An exposed phenylalanine, set on a helix near the chain's looping tail, is the landmark of this binding site on proteasome activator complex subunit 1. Around it lie hydrophobic side chains and several lysines.

Target: MAMLRVQPEAQAKVDVFREDLCTKTENLLGSYFPKKISELDAFLKEPALNEANLSNLKAPLDIPVPDPVKEKEKEERKKQQEKEDKDEKKKGEDEDKGPPCGPVNCNEKIVVLLQRLKPEIKDVIEQLNLVTTWLQLQIPRIEDGNNFGVAVQEKVFELMTSLHTKLEGFHTQISKYFSERGDAVTKAAKQPHVGDYRQLVHELDEAEYRDIRLMVMEIRNAYAVLYDIILKNFEKLKKPRGETKGMIY

Starting minibinder, 67 residues: GSSDDVRKAMMRAEMERQAIIAFFNMANELDEAADEGASQEELQAMFAEMERIYDEMMEEMERELNQ

Backbone model:
Amino acid sequence: MAMLRVQPEAQAKVDVFREDLCTKTENLLGSYFPKKISELDAFLKEPALNEANLSNLKAPLDIPVPDPVKEKEKEERKKQQEKEDKDEKKKGEDEDKGPPCGPVNCNEKIVVLLQRLKPEIKDVIEQLNLVTTWLQLQIPRIEDGNNFGVAVQEKVFELMTSLHTKLEGFHTQISKYFSERGDAVTKAAKQPHVGDYRQLVHELDEAEYRDIRLMVMEIRNAYAVLYDIILKNFEKLKKPRGETKGMIY
Amino acid sequence: GSSDDVRKAMMRAEMERQAIIAFFNMANELDEAADEGASQEELQAMFAEMERIYDEMMEEMERELNQ
Repeated sequence: MAMLRVQPEAQAKVDVFREDLCTKTENLLGSYFPKKISELDAFLKEPALNEANLSNLKAPLDIPVPDPVKEKEKEERKKQQEKEDKDEKKKGEDEDKGPPCGPVNCNEKIVVLLQRLKPEIKDVIEQLNLVTTWLQLQIPRIEDGNNFGVAVQEKVFELMTSLHTKLEGFHTQISKYFSERGDAVTKAAKQPHVGDYRQLVHELDEAEYRDIRLMVMEIRNAYAVLYDIILKNFEKLKKPRGETKGMIY
Repeated sequence: GSSDDVRKAMMRAEMERQAIIAFFNMANELDEAADEGASQEELQAMFAEMERIYDEMMEEMERELNQ
């Protein structure tokens, strides 16, 4: 088979990249992961994530419910004004038809929490990508018989893949929350007399609140589990095979 | 239904994580045996047993998820 020919200067640049990656990975494990575990644990203990009374999460839904009596009185005044006013250009100010509704804002308490959560999702995924790339570059060629160090590398890779998939899903969950809430608010605005549609918006906010706390906890746990496993096995991850092929050590 | 499928997927993810953790616990035991001077032959047997146990855990997981 034809062999890939690599220029010496190009090989040197790749070698520098690999060394930089190894140094970054060691710095992540030595200081960044413990720091993040501590920060996220503190976040989980804040009152903002430990609301005992979920009704305190309710956002204003400024969707007026028309009063049938006032609507009838308004209609009678409009008929009287039309009878007295022959000029078509002098129309009433109440030409806004259908259920009038100004802007309905997001749930500010949820948005503030998401503003804190989203950078953490981005950060943990970036660190997983860095560590995954580093690990992939350490995996040796496949040989007959499994080596203990290589098996350890493979299990760390499986763990990281599992975590990465779960953490990527958090972005989709957040997008879905806003889509579903927007739909619920739209329904509540179109049929403001139906209390269930208003309650649905609150139920979505309560569910998102619980999911945010779970997501913060899952990110902290991802750092903690990965830190412990990589730290305890670091030498095997760097040098999965000893001096002799096929030997455990 | 769909709710049942989601529940199975979450159970699978948790059970897979437990099997991976068990693998690393056995890896620590093998490291300790090496530190205490276990022969290469003994270490190879421990590693083979580790892999067998992990495979059995994954097989049991599949049986439980298919009930």

That landmark is target Phe148, and the binder meets the site with two helices. All structures and binding changes here come from a prediction model's assessment of each variant, not from measurement. Each design mutates the working design, the best so far, and is compared with it.

## Design 1: N28E/D31E

On binder helix 1, Asn28 has no lasting contact, while Asp31 forms a salt bridge with target Lys236 and a hydrogen bond with Tyr249. With glutamate at both positions, predicted binding is reduced. Glu28 pairs with target Lys232, but Glu31 merely rests against Tyr249. Its extra methylene probably misplaces the carboxylate.

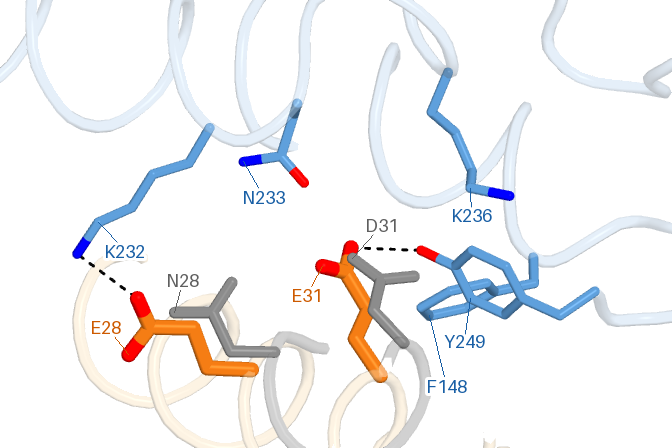
N28E/D31E near target Lys232, Lys236 and Tyr249, with old side chains gray, new ones orange and target residues blue. Each close-up shows one of several predicted models, with close polar atoms joined by dashes; the text goes by what most predictions agree on, which may be fewer bonds.

## Design 2: L30M/F47L

Binder Leu30 touches target Phe148 and Tyr249, and Phe47, on helix 2, lies against Asn146, Asn147, Phe148, Ala151 and Ile248. The mutations bring a large predicted loss. The model cannot place the binder reliably, perhaps because leucine covers less surface than a ring, though Met30 may contribute.

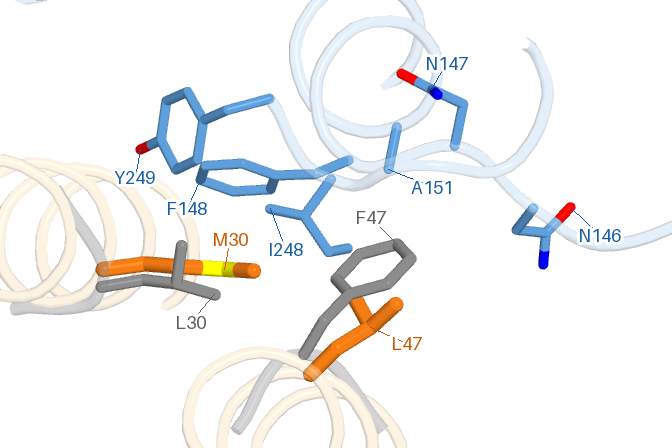
L30M/F47L laid onto the earlier pose, near target Phe148, Ile248 and Tyr249.

## Design 3: V6H/N28E

Neither Val6 nor Asn28 of the binder consistently reaches the target. This pair outperforms the start in silico and becomes the working design. His6 makes no steady contact, while Glu28 again pairs with target Lys232. That salt bridge is the likely benefit, which points to D31E as the liability in design 1.

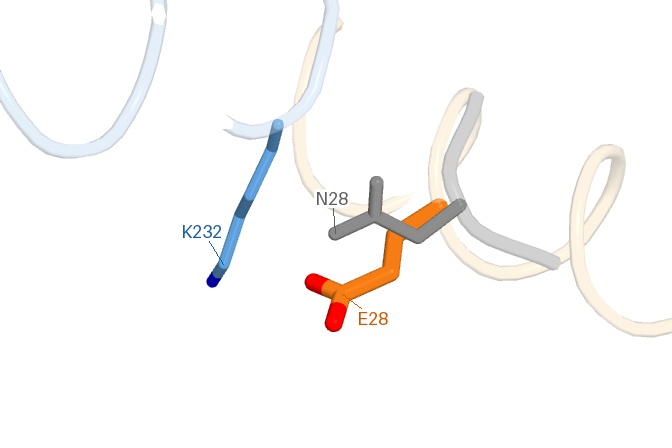
N28E beside target Lys232.

## Design 4: D4S/M26Q

Binder Asp4 and Met26 sit on helix 1 without regular target partners. Predicted binding is essentially unchanged, and the mutations are not kept. Ser4 and Gln26 also stay out of the interface, which probably explains the indifference.

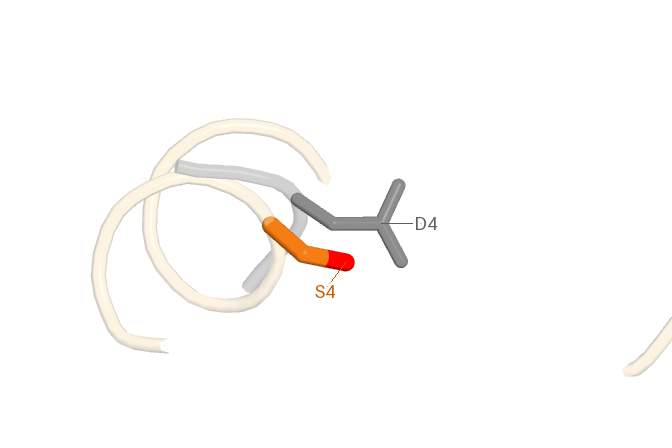
D4S, with the old binder laid onto the new pose and no target residue close enough to draw.

## Design 5: F23V/F24I

Binder Phe23 covers target Ala151, Val152 and Lys155, and its neighbor Phe24 meets Lys155, Val156 and Ile229. Shrinking both is predicted to destabilize the complex severely. No dependable bound arrangement emerges. Both replacements are beta-branched, so they may suit the helix less well and leave gaps too.

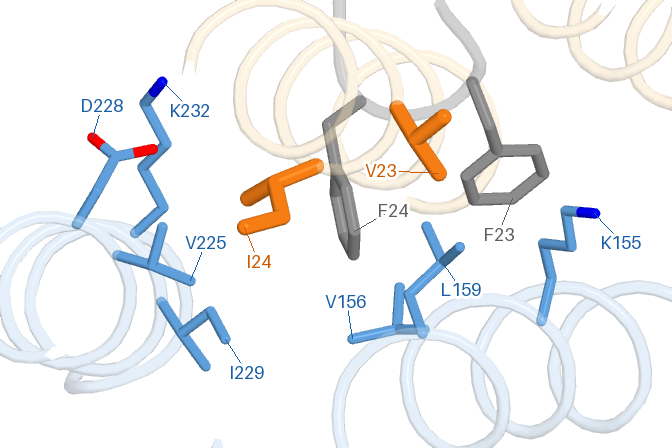
F23V/F24I near target Lys155, Val156 and Ile229.

## Design 6: F24E/Y54W

Binder Phe24 occupies the patch around target Val156 and Ile229. Tyr54, on helix 2, leans on target Lys155 and hydrogen-bonds to Glu158. The design badly underperforms in silico. The binder docks differently, with Glu24 against target Ile229 and Lys232, and Trp54 against Lys155 and Leu159. A charge on a greasy patch and the missing hydrogen bond are both plausible causes.

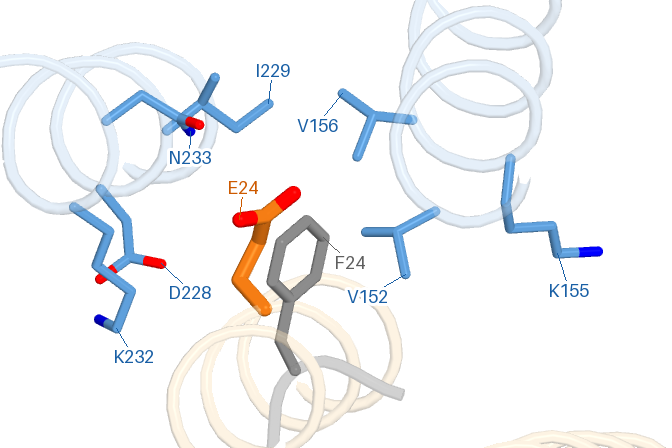
F24E among target Val156, Ile229 and Lys232.

## Design 7: D31E/D55A

Binder Asp31 links to target Lys236 and Tyr249, whereas Asp55, on helix 2, has no steady partner. Predicted binding drops sharply. Glu31 only grazes target Phe148 and Lys236, Ala55 stays clear, and binder Leu30 loses Tyr249. As in design 1, aspartate's shorter reach seems to matter even when the charge is preserved.

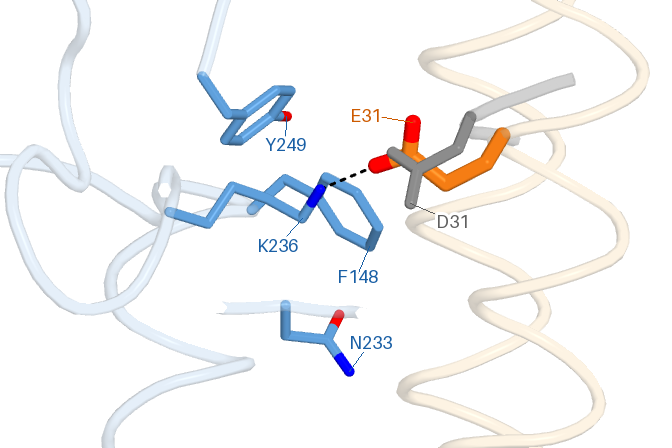
D31E near target Phe148, Lys236 and Tyr249.

## Design 8: Q40W/Y54N

On binder helix 2, Gln40 touches target Met247, and Tyr54 engages Lys155 and Glu158. These mutations are expected to hurt considerably. Trp40 settles on target Ile248 instead, and Asn54 hydrogen-bonds to Lys155. The small amide may be a poor substitute for tyrosine's ring and hydroxyl, but the bulky tryptophan could share the blame.

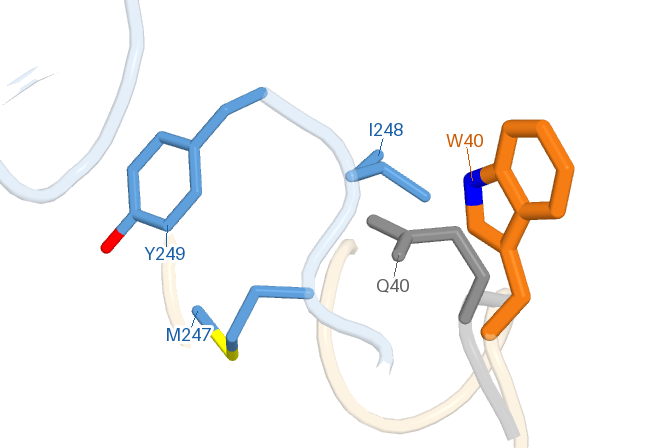
Q40W beside target Met247, Ile248 and Tyr249.

## Design 9: I20N/F23A

Binder Ile20 lies against target Lys155, Glu158 and Leu159, a turn from where Phe23 covers Ala151, Val152 and Lys155. The result is a steep predicted loss. The binder's position becomes uncertain. Making one side chain polar and cutting the other to a methyl probably removes too much hydrophobic surface.

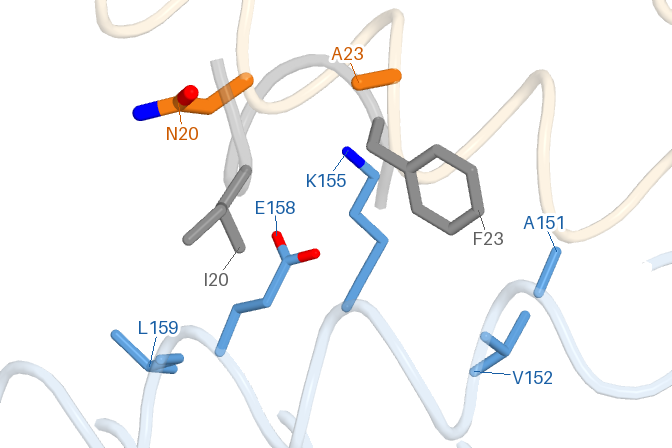
I20N/F23A near target Ala151, Lys155 and Leu159.

## Design 10: I20V/L30F

Binder Ile20, facing target Lys155, Glu158 and Leu159, gets smaller, while Leu30, facing Phe148 and Tyr249, gets larger. Predicted binding is greatly reduced. Val20 no longer reaches Glu158. Phe30 keeps leucine's partners, but binder Asp31 loses its hydrogen bond to Tyr249. Thinner packing at one site or crowding at the other could be responsible.

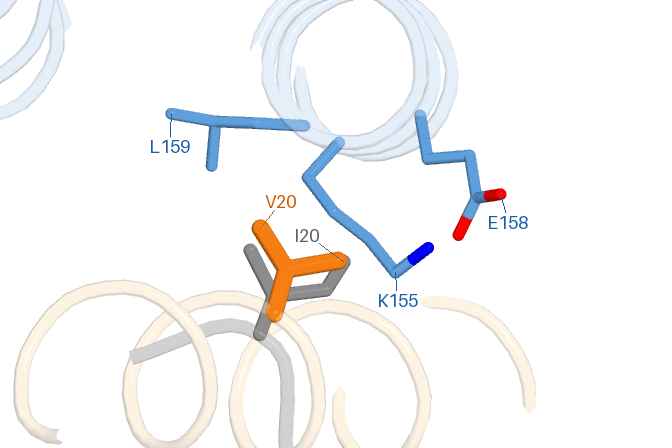
I20V facing target Lys155, Glu158 and Leu159.

## Design 11: A34L/F47G

Binder Ala34 sits against target Tyr249, and Phe47 spans Asn147, Phe148, Ala151 and Ile248. The pair is predicted to destabilize the complex heavily. The model settles on no trustworthy placement. Glycine removes the ring and tends to loosen helices, while leucine may be too large beside Tyr249.

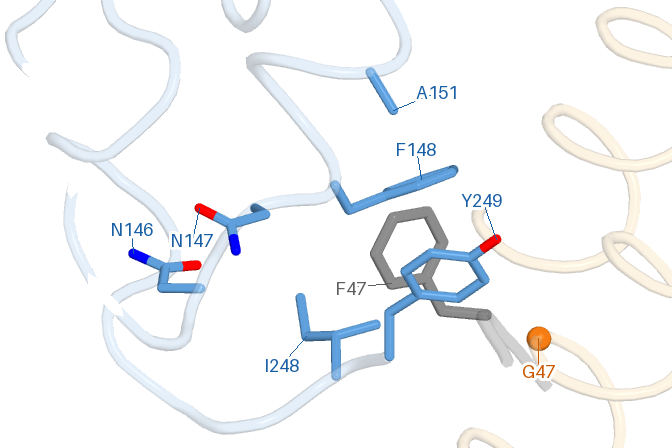
F47G near target Phe148, Ala151 and Ile248.

## Design 12: F23V/L43F

Binder Phe23 rests on target Ala151, Val152 and Lys155, and Leu43, on helix 2, meets the tail at Ile248 and Tyr249. This design underperforms by a wide margin in silico. Its docking is unresolved, as in every design that shrinks Phe23. That suggests the ring matters, although it is never mutated alone.

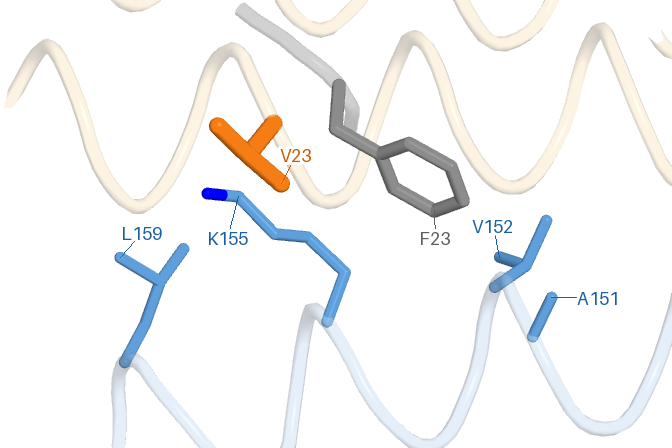
F23V near target Ala151, Val152 and Lys155.

## Design 13: A13L/E28P

On binder helix 1, Ala13 just brushes target Ser162, and Glu28 pairs with Lys232. A major predicted loss follows. Leu13 gains a backbone hydrogen bond to target Ser162 and touches Thr165, and binder Arg17 and Phe24 add contacts. However, the salt bridge disappears, binder Phe23 leaves Ala151 and Val152, and Ala27 leaves Phe148. Proline likely distorts the helix at the heart of the interface.

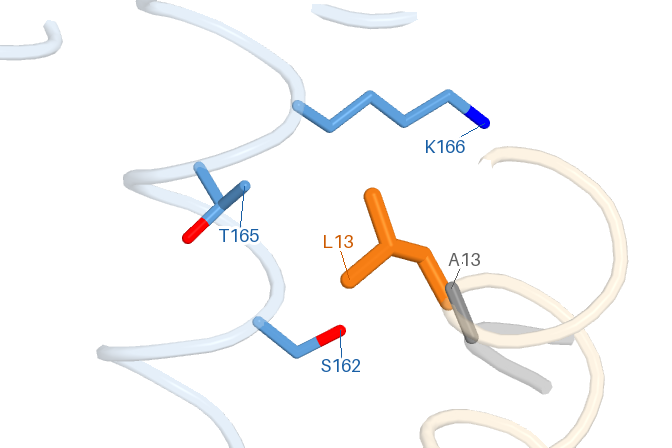
A13L beside target Ser162, Thr165 and Lys166.

## Design 14: L30I/F47Y

Binder Leu30 and Phe47 both touch target Phe148, the former also reaching Tyr249 and the latter Asn147, Ala151 and Ile248. Predicted binding is improved, and both mutations join the working design. Ile30 keeps Phe148, while Tyr47 contacts Asn146, Phe148 and Ile248. Binder Arg17 gains target Leu159 and Ser162, though Tyr54 loses its bond to Glu158. Tyrosine plausibly preserves aromatic packing that leucine and glycine cannot, but neither mutation can be credited alone.

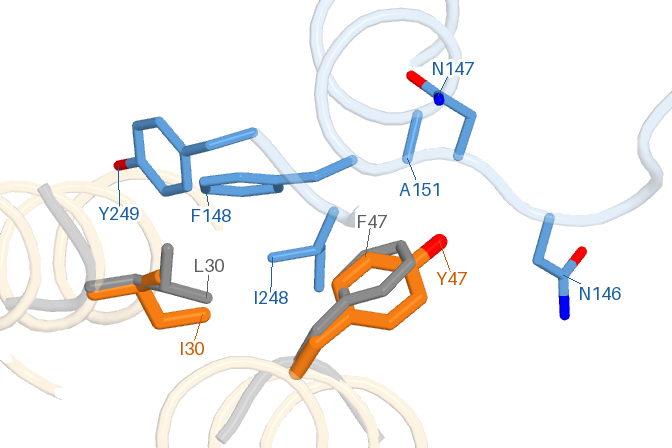
L30I/F47Y around target Phe148, with Asn146 and Ile248.

## Design 15: F24L/D55A

Binder Phe24 meets target Lys155, Val156 and Ile229, while Asp55 has no regular contact. The pair yields a predicted gain and is carried forward. Leu24 keeps the same partners, Ala55 remains off the interface, and binder Phe23 loses Val152. The contacts do not explain the gain, though leucine and alanine both favor helices, which may help.

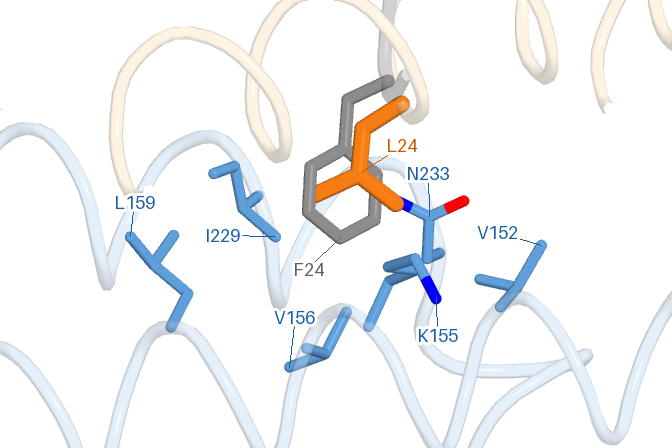
F24L among target Lys155, Val156 and Ile229.

## Design 16: A27W/Y47D

Binder Ala27 and Tyr47 both contact target Phe148, and Tyr47 also touches Ile248. The mutations are expected to hurt greatly. Trp27 reaches target Phe148, Val152 and Lys236, while Asp47 only skims Tyr249. The binder shifts, pairing its Glu14 with target Lys166 and setting Ile21 against Leu159 and Val225. Meanwhile Phe23 loses Ala151, Glu28 loses its Lys232 salt bridge, and Ile30 loses Phe148. Added bulk and a charge in place of a ring probably disrupt the fit.

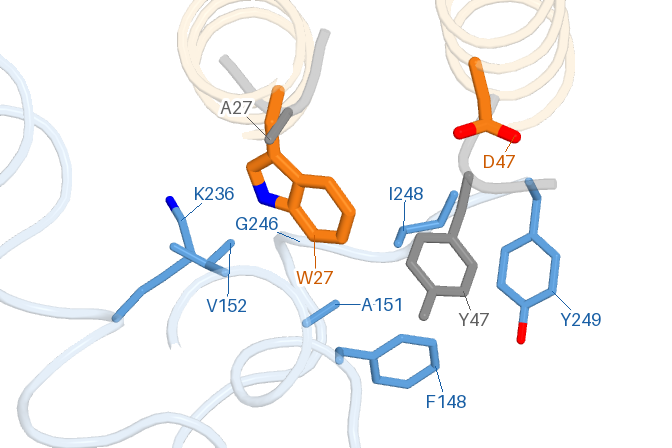
A27W/Y47D near target Phe148, Val152, Lys236 and Tyr249.

## What this target wants

The best overall is design 15, which carries V6H/F24L/N28E/L30I/F47Y/D55A. It far outperforms the start in silico, and its interface is confidently predicted.

Final sequence: GSSDDHRKAMMRAEMERQAIIAFLNMAEEIDEAADEGASQEELQAMYAEMERIYAEMMEEMERELNQ

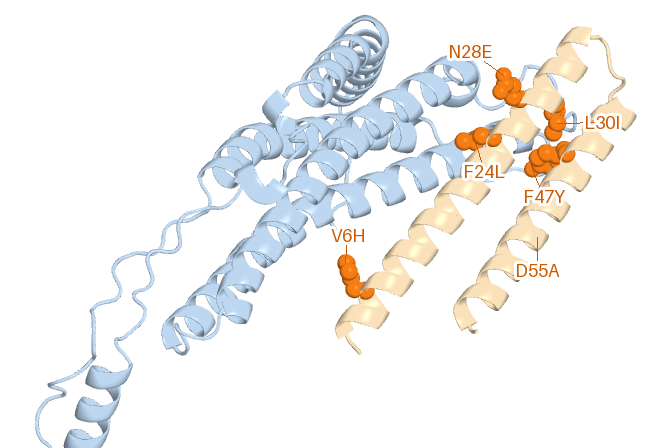
The final complex, with the target pale blue, the binder pale orange and side chains that differ from the start as orange spheres.

The predictions favor a hydrophobic cradle for target Phe148, built from an aromatic residue at binder position 47, a small Ala27, a medium aliphatic side chain at 30, and Met50. Along the same target helix, they favor binder Ile20, Phe23 and Tyr54, with a hydrophobic residue such as leucine at 24. Binder Ala34, Gln40, Leu43 and Gln44 hold the target's tail. Two acids complete the modelled interface: glutamate at 28 for target Lys232, and aspartate at 31 for Lys236 and Tyr249.

Because the mutations come in pairs, individual blame remains an inference. Still, the predictions argue against shrinking the rings at binder positions 23 and 47, putting charge at 24 or 47, adding large aromatics at 27 or 30, lengthening Asp31, and placing proline at 28.